The target is a DUF4242 domain-containing protein from Burkholderiales. Its binding site consists of two loops and the helices and strands beside them, faced by the first and third helices of a 65-residue minibinder.

Target sequence: MAQQRFVIEREIPGASQMSAEQLRDASRKSNAVLKSMGTDIQWVQSYVAGDKIYCVYNATSESLIREHAQKSGFPANRITPVAAMLDPTTAFNSK

Starting binder: QSEGLKFFLKMQKLFDRLLEGDASEDEKIEKEAEEAFKKYPGPGFKTLKENFKEAMAERKRRLAQ

A model of the two together, with the target as the first chain:
């Protein structure tokens, strides 16, 4: 099945003050939940900025993103499908 | 650490206890969660509170079967 990319915004006041150990623990928990859910959902990368964590996931459906949040206890305040990915080389794409 | 981060970390520990513990602790965990909800009433944690309440409700449904 085709996977789609999503950006998840997680509101965690004080997120940028999490220690390296706290971030490692959160990451281990997320990985454990994902292992139980199989290959239709994949964590790509996350950005801790301000009072949010912005997570990028691939999944075959948005419902898998919500299931991961329910099982991990992490908030998923907004889940937005990615319409496009850009980087500096996008300026040089041909057709 | 901010009060919001303290709430998040406390809820994560309660979530871990719920997932890993036996059902005999569920009543304590629920009471601790309710006390935490009262201390940290801010709107920024609505989803986290809902996720925890849903997890407790699902566990109660499974135990009642």
């Amino acid at each position: 099945m085709a996977q789609q990319r999503f950006v998840i915004e997680r509101e965690i006041p004080g997120a940028s003050q999490m220690s390296a150990e706290q971030l490692r623990d959160a990451s281990r928990k997320s990985n454990a939940v994902l292992k139980s859910m199989g290959t239709d959902i994949q964590w790509v990368q996350s950005y801790v900025a301000g009072d949010k964590i912005y997570c990028v996931y691939n999944a075959t459906s948005e419902s898998l993103i919500r299931e991961h949040a329910q099982k991990s206890g992490f908030p998923a305040n907004r889940i937005t499908p990615v319409a496009a990915m850009l980087d500096p080389t996008t300026a040089f794409n041909s057709k | 650490q901010s009060e919001g981060l303290k709430f998040f970390l406390k809820m994560q520990k309660l979530f871990d206890r719920l997932l890993e513990g036996d059902a005999s602790e569920d009543e304590k965990i629920e009471k601790e969660a309710e006390e935490a909800f009262k201390k940290y009433p801010g709107p920024g944690f609505k989803t986290l509170k809902e996720n925890f309440k849903e997890a407790m409700a699902e566990r109660k449904r499974r135990l009642a079967q």

Nothing here was measured: the structures and the effects of mutations are all computed predictions. Each design is made from the best one so far, the incumbent, and compared with it.

## Design 1: N51Q

Binder N51, in helix 3, hydrogen-bonds to the backbone of target F74. Is predicted binding tighter or looser after N51Q?

Result: Tighter, and N51Q is kept. Q51 bonds to the backbones of target F74 and A76, while its own backbone bonds to target Q70. The extra methylene probably lets the amide reach more of this loop.

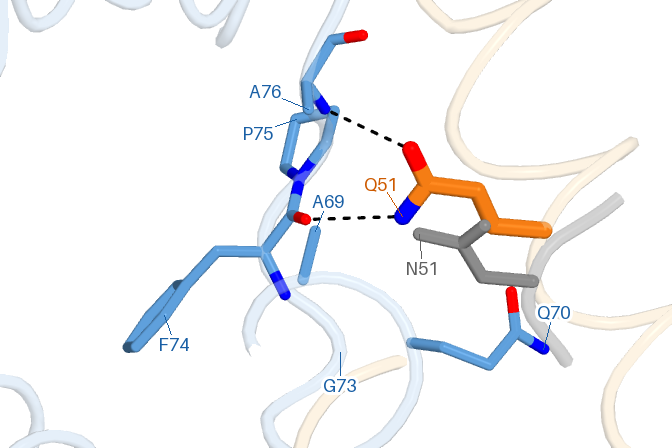
N51Q, with the old side chain in gray, the new one in orange, and target residues including Q70, F74 and A76 in blue. The close-ups each come from a single predicted structure, whose polar contacts are dashed; the text goes by what most predictions agree on, which may be fewer bonds.

## Design 2: Q12H

In helix 1, binder Q12 hydrogen-bonds to target K29 and the G73 backbone, and rests against F74. Is Q12H likely to reinforce the interaction?

Result: No, it likely undermines it, and the incumbent stands. The binder can no longer be placed reliably. A rigid imidazole may be unable to follow glutamine's path across this surface.

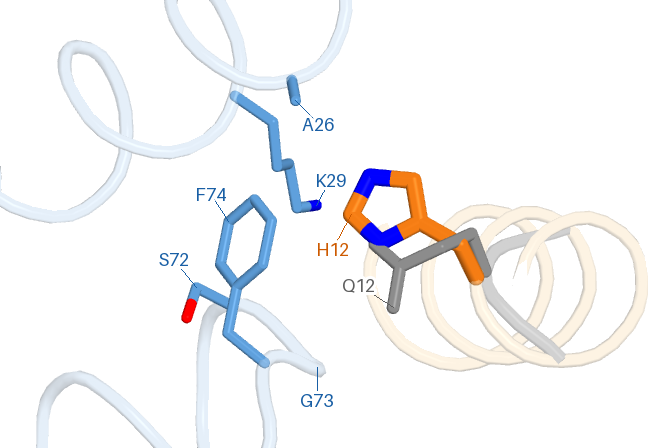
Q12H beside target K29, G73 and F74.

## Design 3: F45H

Binder loop residue F45 lies against target I12 and P13. Relative to the incumbent, is F45H predicted to bind more tightly or more loosely?

Result: More loosely, so F45 stays. H45 makes no lasting contact with the target, suggesting that a smaller, polar ring suits this nonpolar patch poorly.

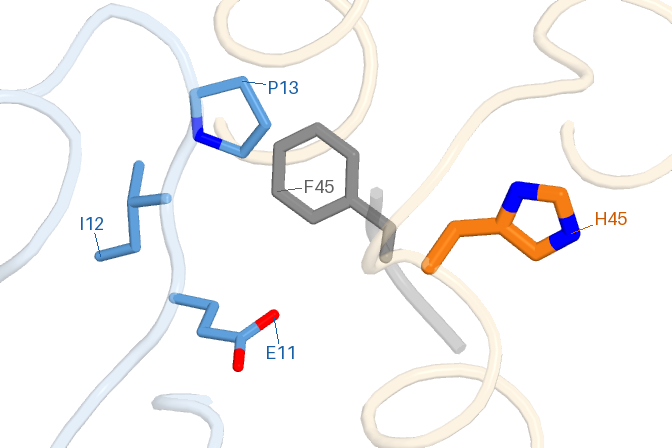
F45H near target E11, I12 and P13.

## Design 4: Q1W and F15L

The binder's terminal Q1 grazes target Q17 and Q22, while its F15, in helix 1, covers target G73. Would Q1W with F15L leave binding unaffected?

Result: No, predicted binding drops sharply, and neither is kept. No dependable bound arrangement emerges. Losing a flat ring over glycine could matter, as could the bulky tryptophan, but their effects cannot be separated.

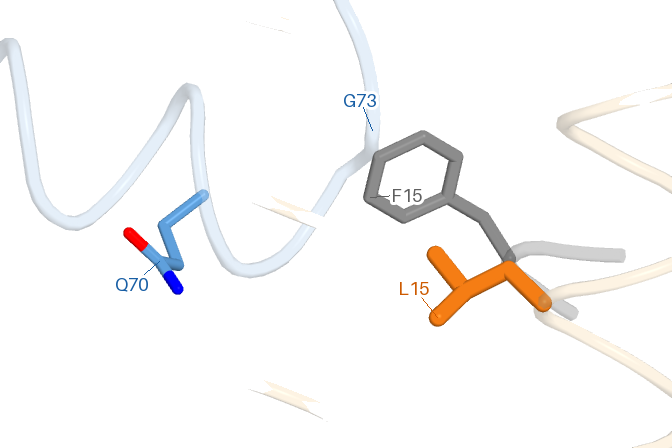
F15L with target Q70 and G73.

## Design 5: G44T

Binder G44, in a loop, only brushes target E11 and P13. Imagine the incumbent with just G44T changed: how would its affinity compare?

Result: Predicted affinity is roughly unchanged, and the mutation is set aside. T44 settles against target P13, but binder F45 leaves target I12 and hydrogen bonds to target Q17 and K29 are lost, perhaps cancelling the gain.

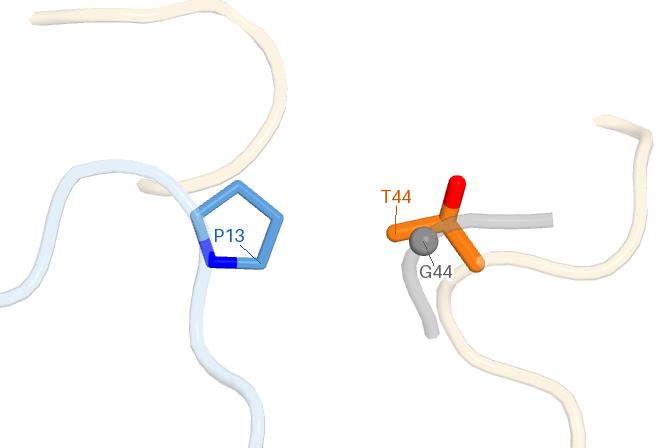
G44T next to target P13.

## Design 6: L48M

Binder L48, in helix 3, presses against target P75. Is L48M an improvement over the incumbent?

Result: No, it is a predicted step backward, so L48 stays. M48 still meets the proline, but binder Q51 trades its bond to target A76 for one to A69, and binder L19 leaves target K71. Flexible methionine may seat the helix less precisely than branched leucine.

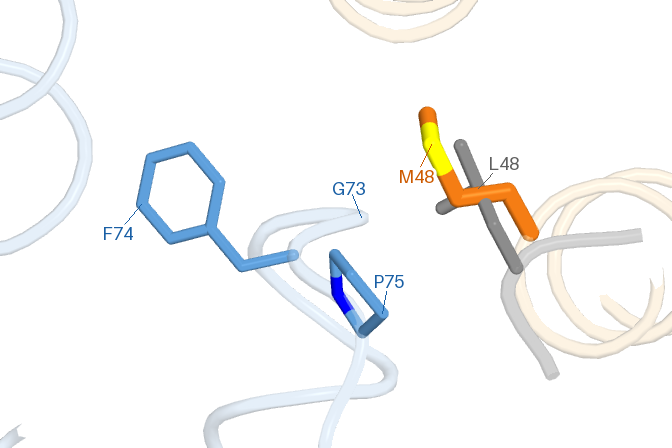
L48M beside target G73, F74 and P75.

## Design 7: L48A

Alanine shortens the same binder side chain, which faces target P75. Tighter or looser binding after L48A?

Result: Much looser in the prediction, and the incumbent stands. The model finds no convincing placement. Together with L48M, this suggests that the proline needs a partner with both leucine's bulk and its shape.

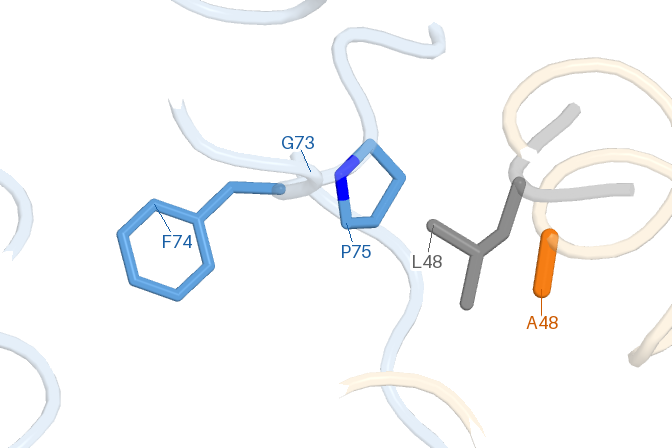
L48A beside target G73, F74 and P75.

## Design 8: Y40V

Binder loop residue Y40 makes only glancing contact with target P13. Is the interaction likely to be reinforced by Y40V?

Result: No, it is likely undermined, so Y40 stays. The binder's position becomes uncertain, which so slight a contact does not explain. The tyrosine may support the binder's own fold.

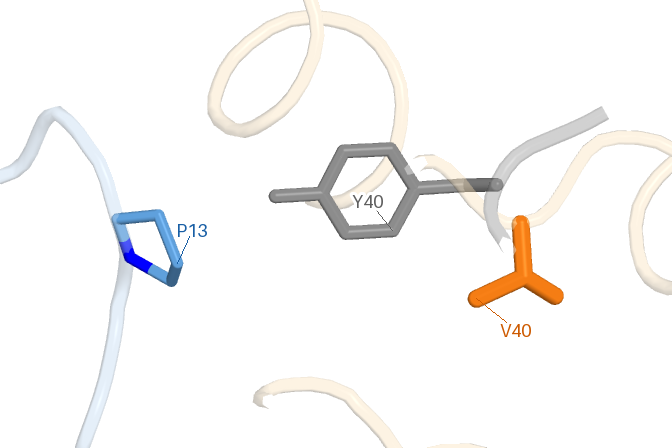
Y40V near target P13.

## Design 9: F8I

Binder F8, in helix 1, nestles against target I12 and F74. Is the F8I variant expected to be a tighter or a looser binder than the incumbent?

Result: Far looser, and F8 stays. The complex cannot be modelled with confidence. Phenylalanine touches both target loops, a span that the shorter, beta-branched isoleucine probably cannot fill.

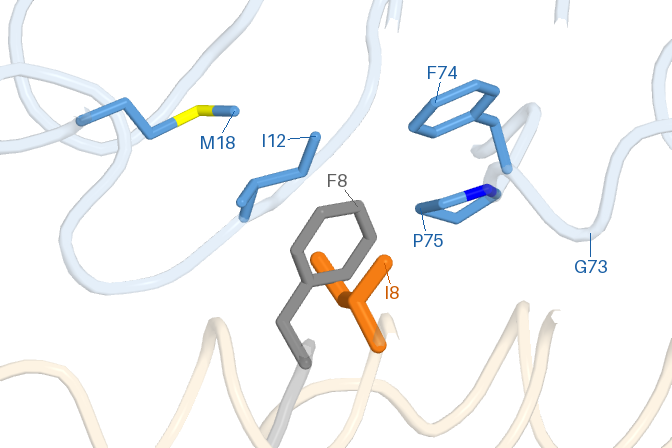
F8I among target I12, M18 and F74.

## Design 10: Q12L

Binder Q12 still bonds to target K29 and the G73 backbone and touches F74. Would Q12L, which removes its amide, leave binding unaffected?

Result: No, predicted binding rises, and Q12L joins the incumbent. L12 lies against target G73 and F74 and retains the bond from its backbone to K29, while binder F8 reaches target M18. Since histidine hurts and leucine helps, this spot seems to reward nonpolar packing over polar groups, which must shed water to be buried.

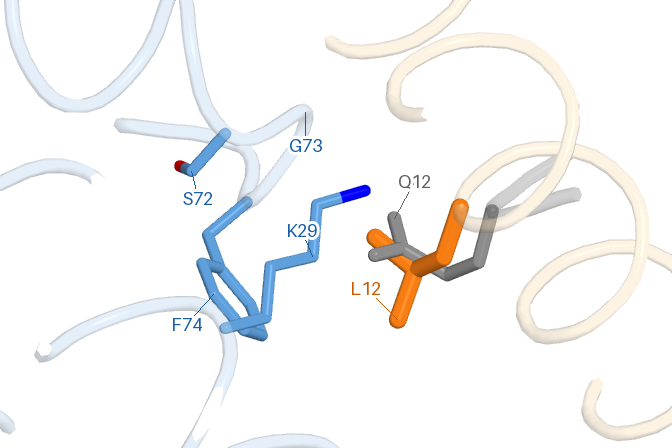
Q12L with target K29, G73 and F74.

## Design 11: L19F

Binder L19, in helix 1, contacts target K71. If L19F were the only change to the incumbent, how would affinity compare?

Result: Computed affinity is comparable, so the incumbent stands. F19 adds target V33 and S36, but binder T47 leaves target P75 and binder Q51 loses its bond to target Q70. Gains on one helix may be offset on the other.

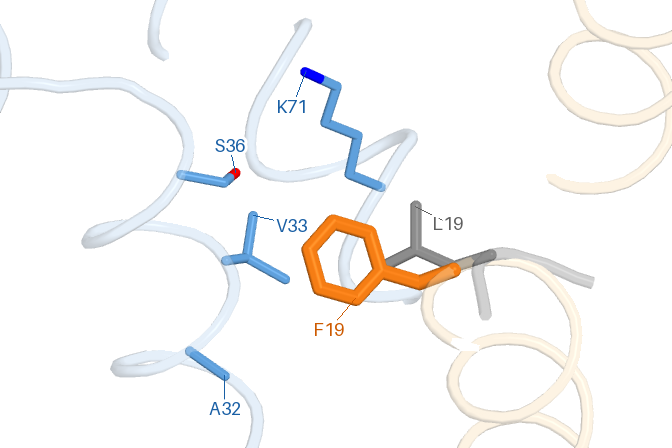
L19F facing target V33, S36 and K71.

## Design 12: T47I and A55N

In binder helix 3, T47 touches target P75 and hydrogen-bonds to N77, while binder A55 skims target Q70. Is T47I with A55N an improvement?

Result: No, it is predicted to be on par, and the pair is not adopted. I47 keeps the packing but cannot form the hydroxyl's bond, while N55 bonds to the backbone of target Q70. This design alone cannot separate their effects.

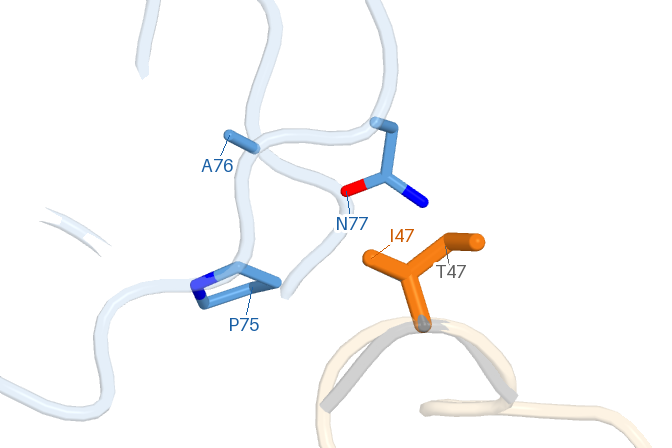
T47I beside target P75, A76 and N77.

## Design 13: A55N

Binder A55, barely within reach of target Q70, now changes alone. Tighter or looser binding after A55N?

Result: Much looser, as modelled, and the incumbent stands. N55 bonds to the backbone of target Q70, but binder L48 shifts from target P75 to G73, and binder F8 leaves target M18. The new bond may come at the expense of packing. By comparison, T47I apparently offsets this cost in design 12.

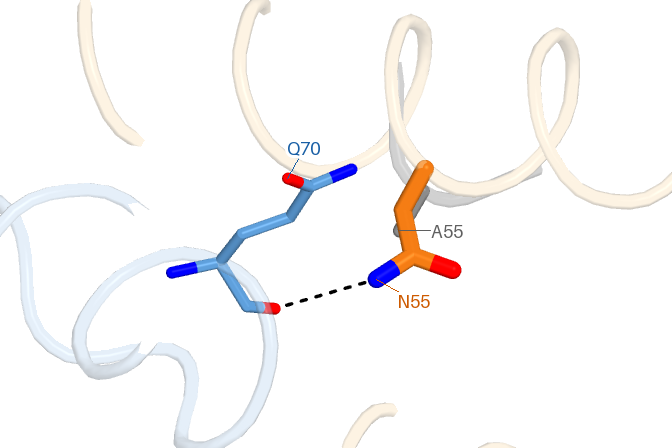
A55N next to target Q70.

## Design 14: G44T and A55N

In the incumbent, G44 has no persistent target contact and A55 just grazes target Q70. Are G44T and A55N together likely to reinforce the interaction?

Result: Yes, they likely do, and both are kept. T44 rests on target P13 and N55 bonds to the backbone of target Q70, which also gains contacts with binder Q51 and E58. G44T was neutral in an earlier incumbent and A55N alone is harmful, so the benefit seems cooperative. Threonine may steady the binder in a position that suits the asparagine.

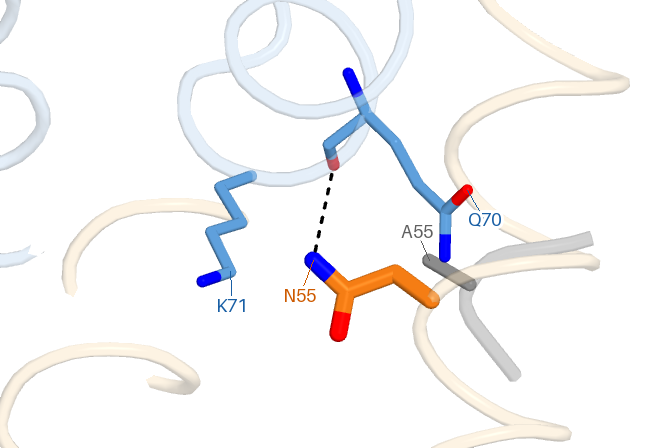
A55N with target Q70 and K71.

## Design 15: F45T

Binder F45 now shares target P13 with its neighbour T44. Is F45T predicted to make a tighter or a looser binder than the incumbent?

Result: Looser, so F45 stays. T45 has no stable hold on the target, and new bonds from binder T44 and T47 do not compensate. As with histidine, the likely problem is the loss of a large nonpolar ring against proline.

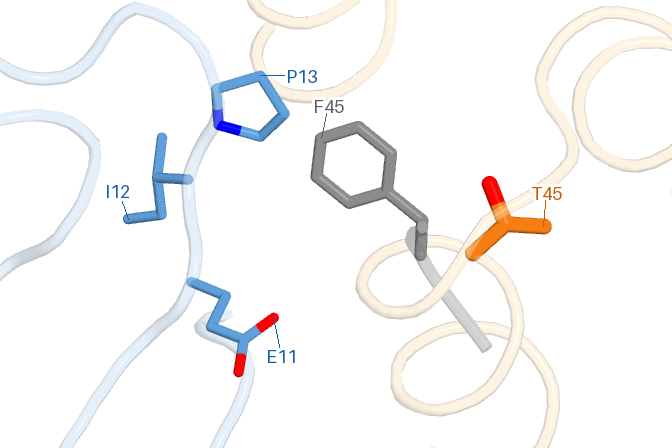
F45T near target E11, I12 and P13.

## Design 16: L19F

Binder L19 has now lost target K71 and only brushes V33. Is it true that L19F would leave binding unaffected?

Result: No, predicted binding rises, and L19F is kept. The ring covers target A32, V33 and S36, although binder D16 loses its salt bridge to target K29. Unlike in design 11, helix 3 gives up no contacts, which may be why the added surface now pays off.

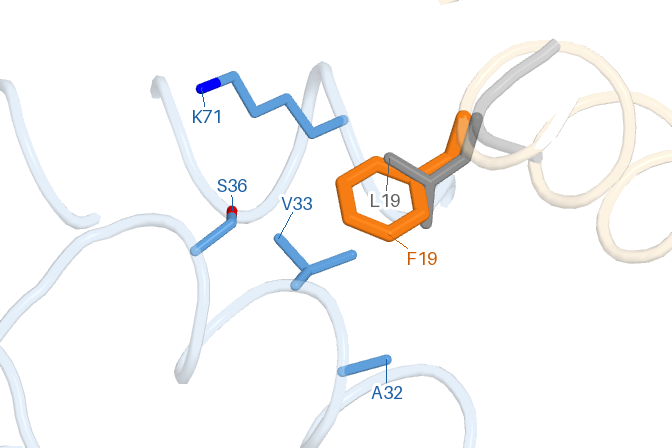
L19F facing target A32, V33 and S36.

## Design 17: E54A

Binder E54, in helix 3, leans on target Q70. Imagine changing only this residue, by E54A: how would affinity compare?

Result: Expected affinity is about the same, and E54 stays. Alanine still touches target Q70, though binder E58 loses its bond there. Neither that bond nor the charge at position 54 appears essential.

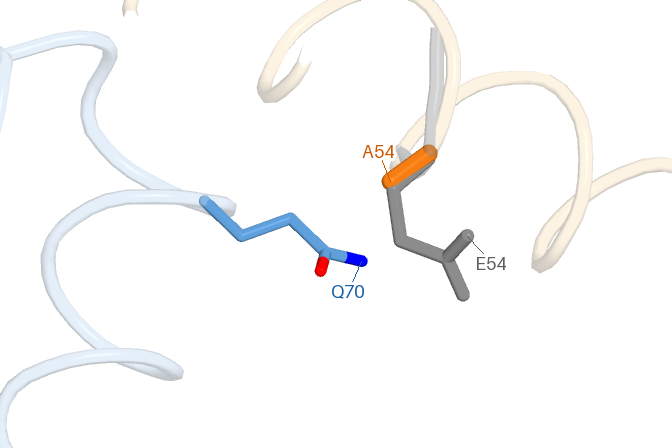
E54A next to target Q70.

## Design 18: T47I

Binder T47 sits against target P75 and N77, now without a hydrogen bond. Does T47I alone improve on the incumbent?

Result: No, predicted binding is on par, and T47 stays. I47 contacts only target N77. With no hydrogen bond to lose, either beta-branched side chain seems adequate.

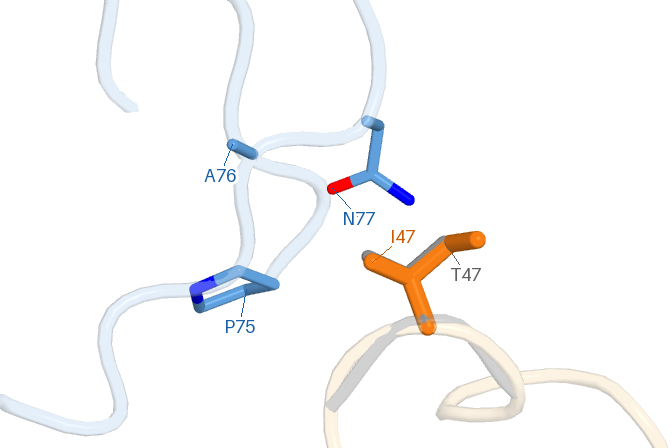
T47I with target P75, A76 and N77.

## What the target wants

The best binder is design 16, which carries Q12L, L19F, G44T, N51Q and A55N. Its interface is confidently modelled, and it is predicted to bind far better than the starting design.

Final binder: QSEGLKFFLKMLKLFDRLFEGDASEDEKIEKEAEEAFKKYPGPTFKTLKEQFKENMAERKRRLAQ

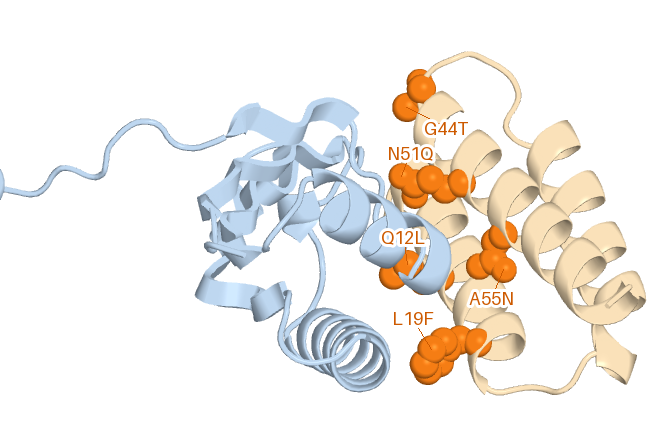
The whole final complex, with the target in pale blue, the binder in pale orange, and side chains that differ from the start as orange spheres.

The predictions favor well-fitted nonpolar side chains against the target's two loops: phenylalanine at binder position 8 on target I12 and F74, leucine at 12 on target G73 and F74, phenylalanine at 45 on target P13, and leucine at 48 on target P75. Beside these, they favor glutamine at binder position 51, whose amide reaches the target backbone.

Other predicted gains depend on context. Binder T44 and N55 help as a pair, and F19 helps against the target helix once that pair is present. Binder positions 47 and 54 tolerate the substitutions tried.

The predictions argue against histidine at binder position 12, smaller side chains at 8, 40, 45 or 48, methionine at 48, Q1W combined with F15L, and A55N on its own, where a new hydrogen bond comes with disrupted packing.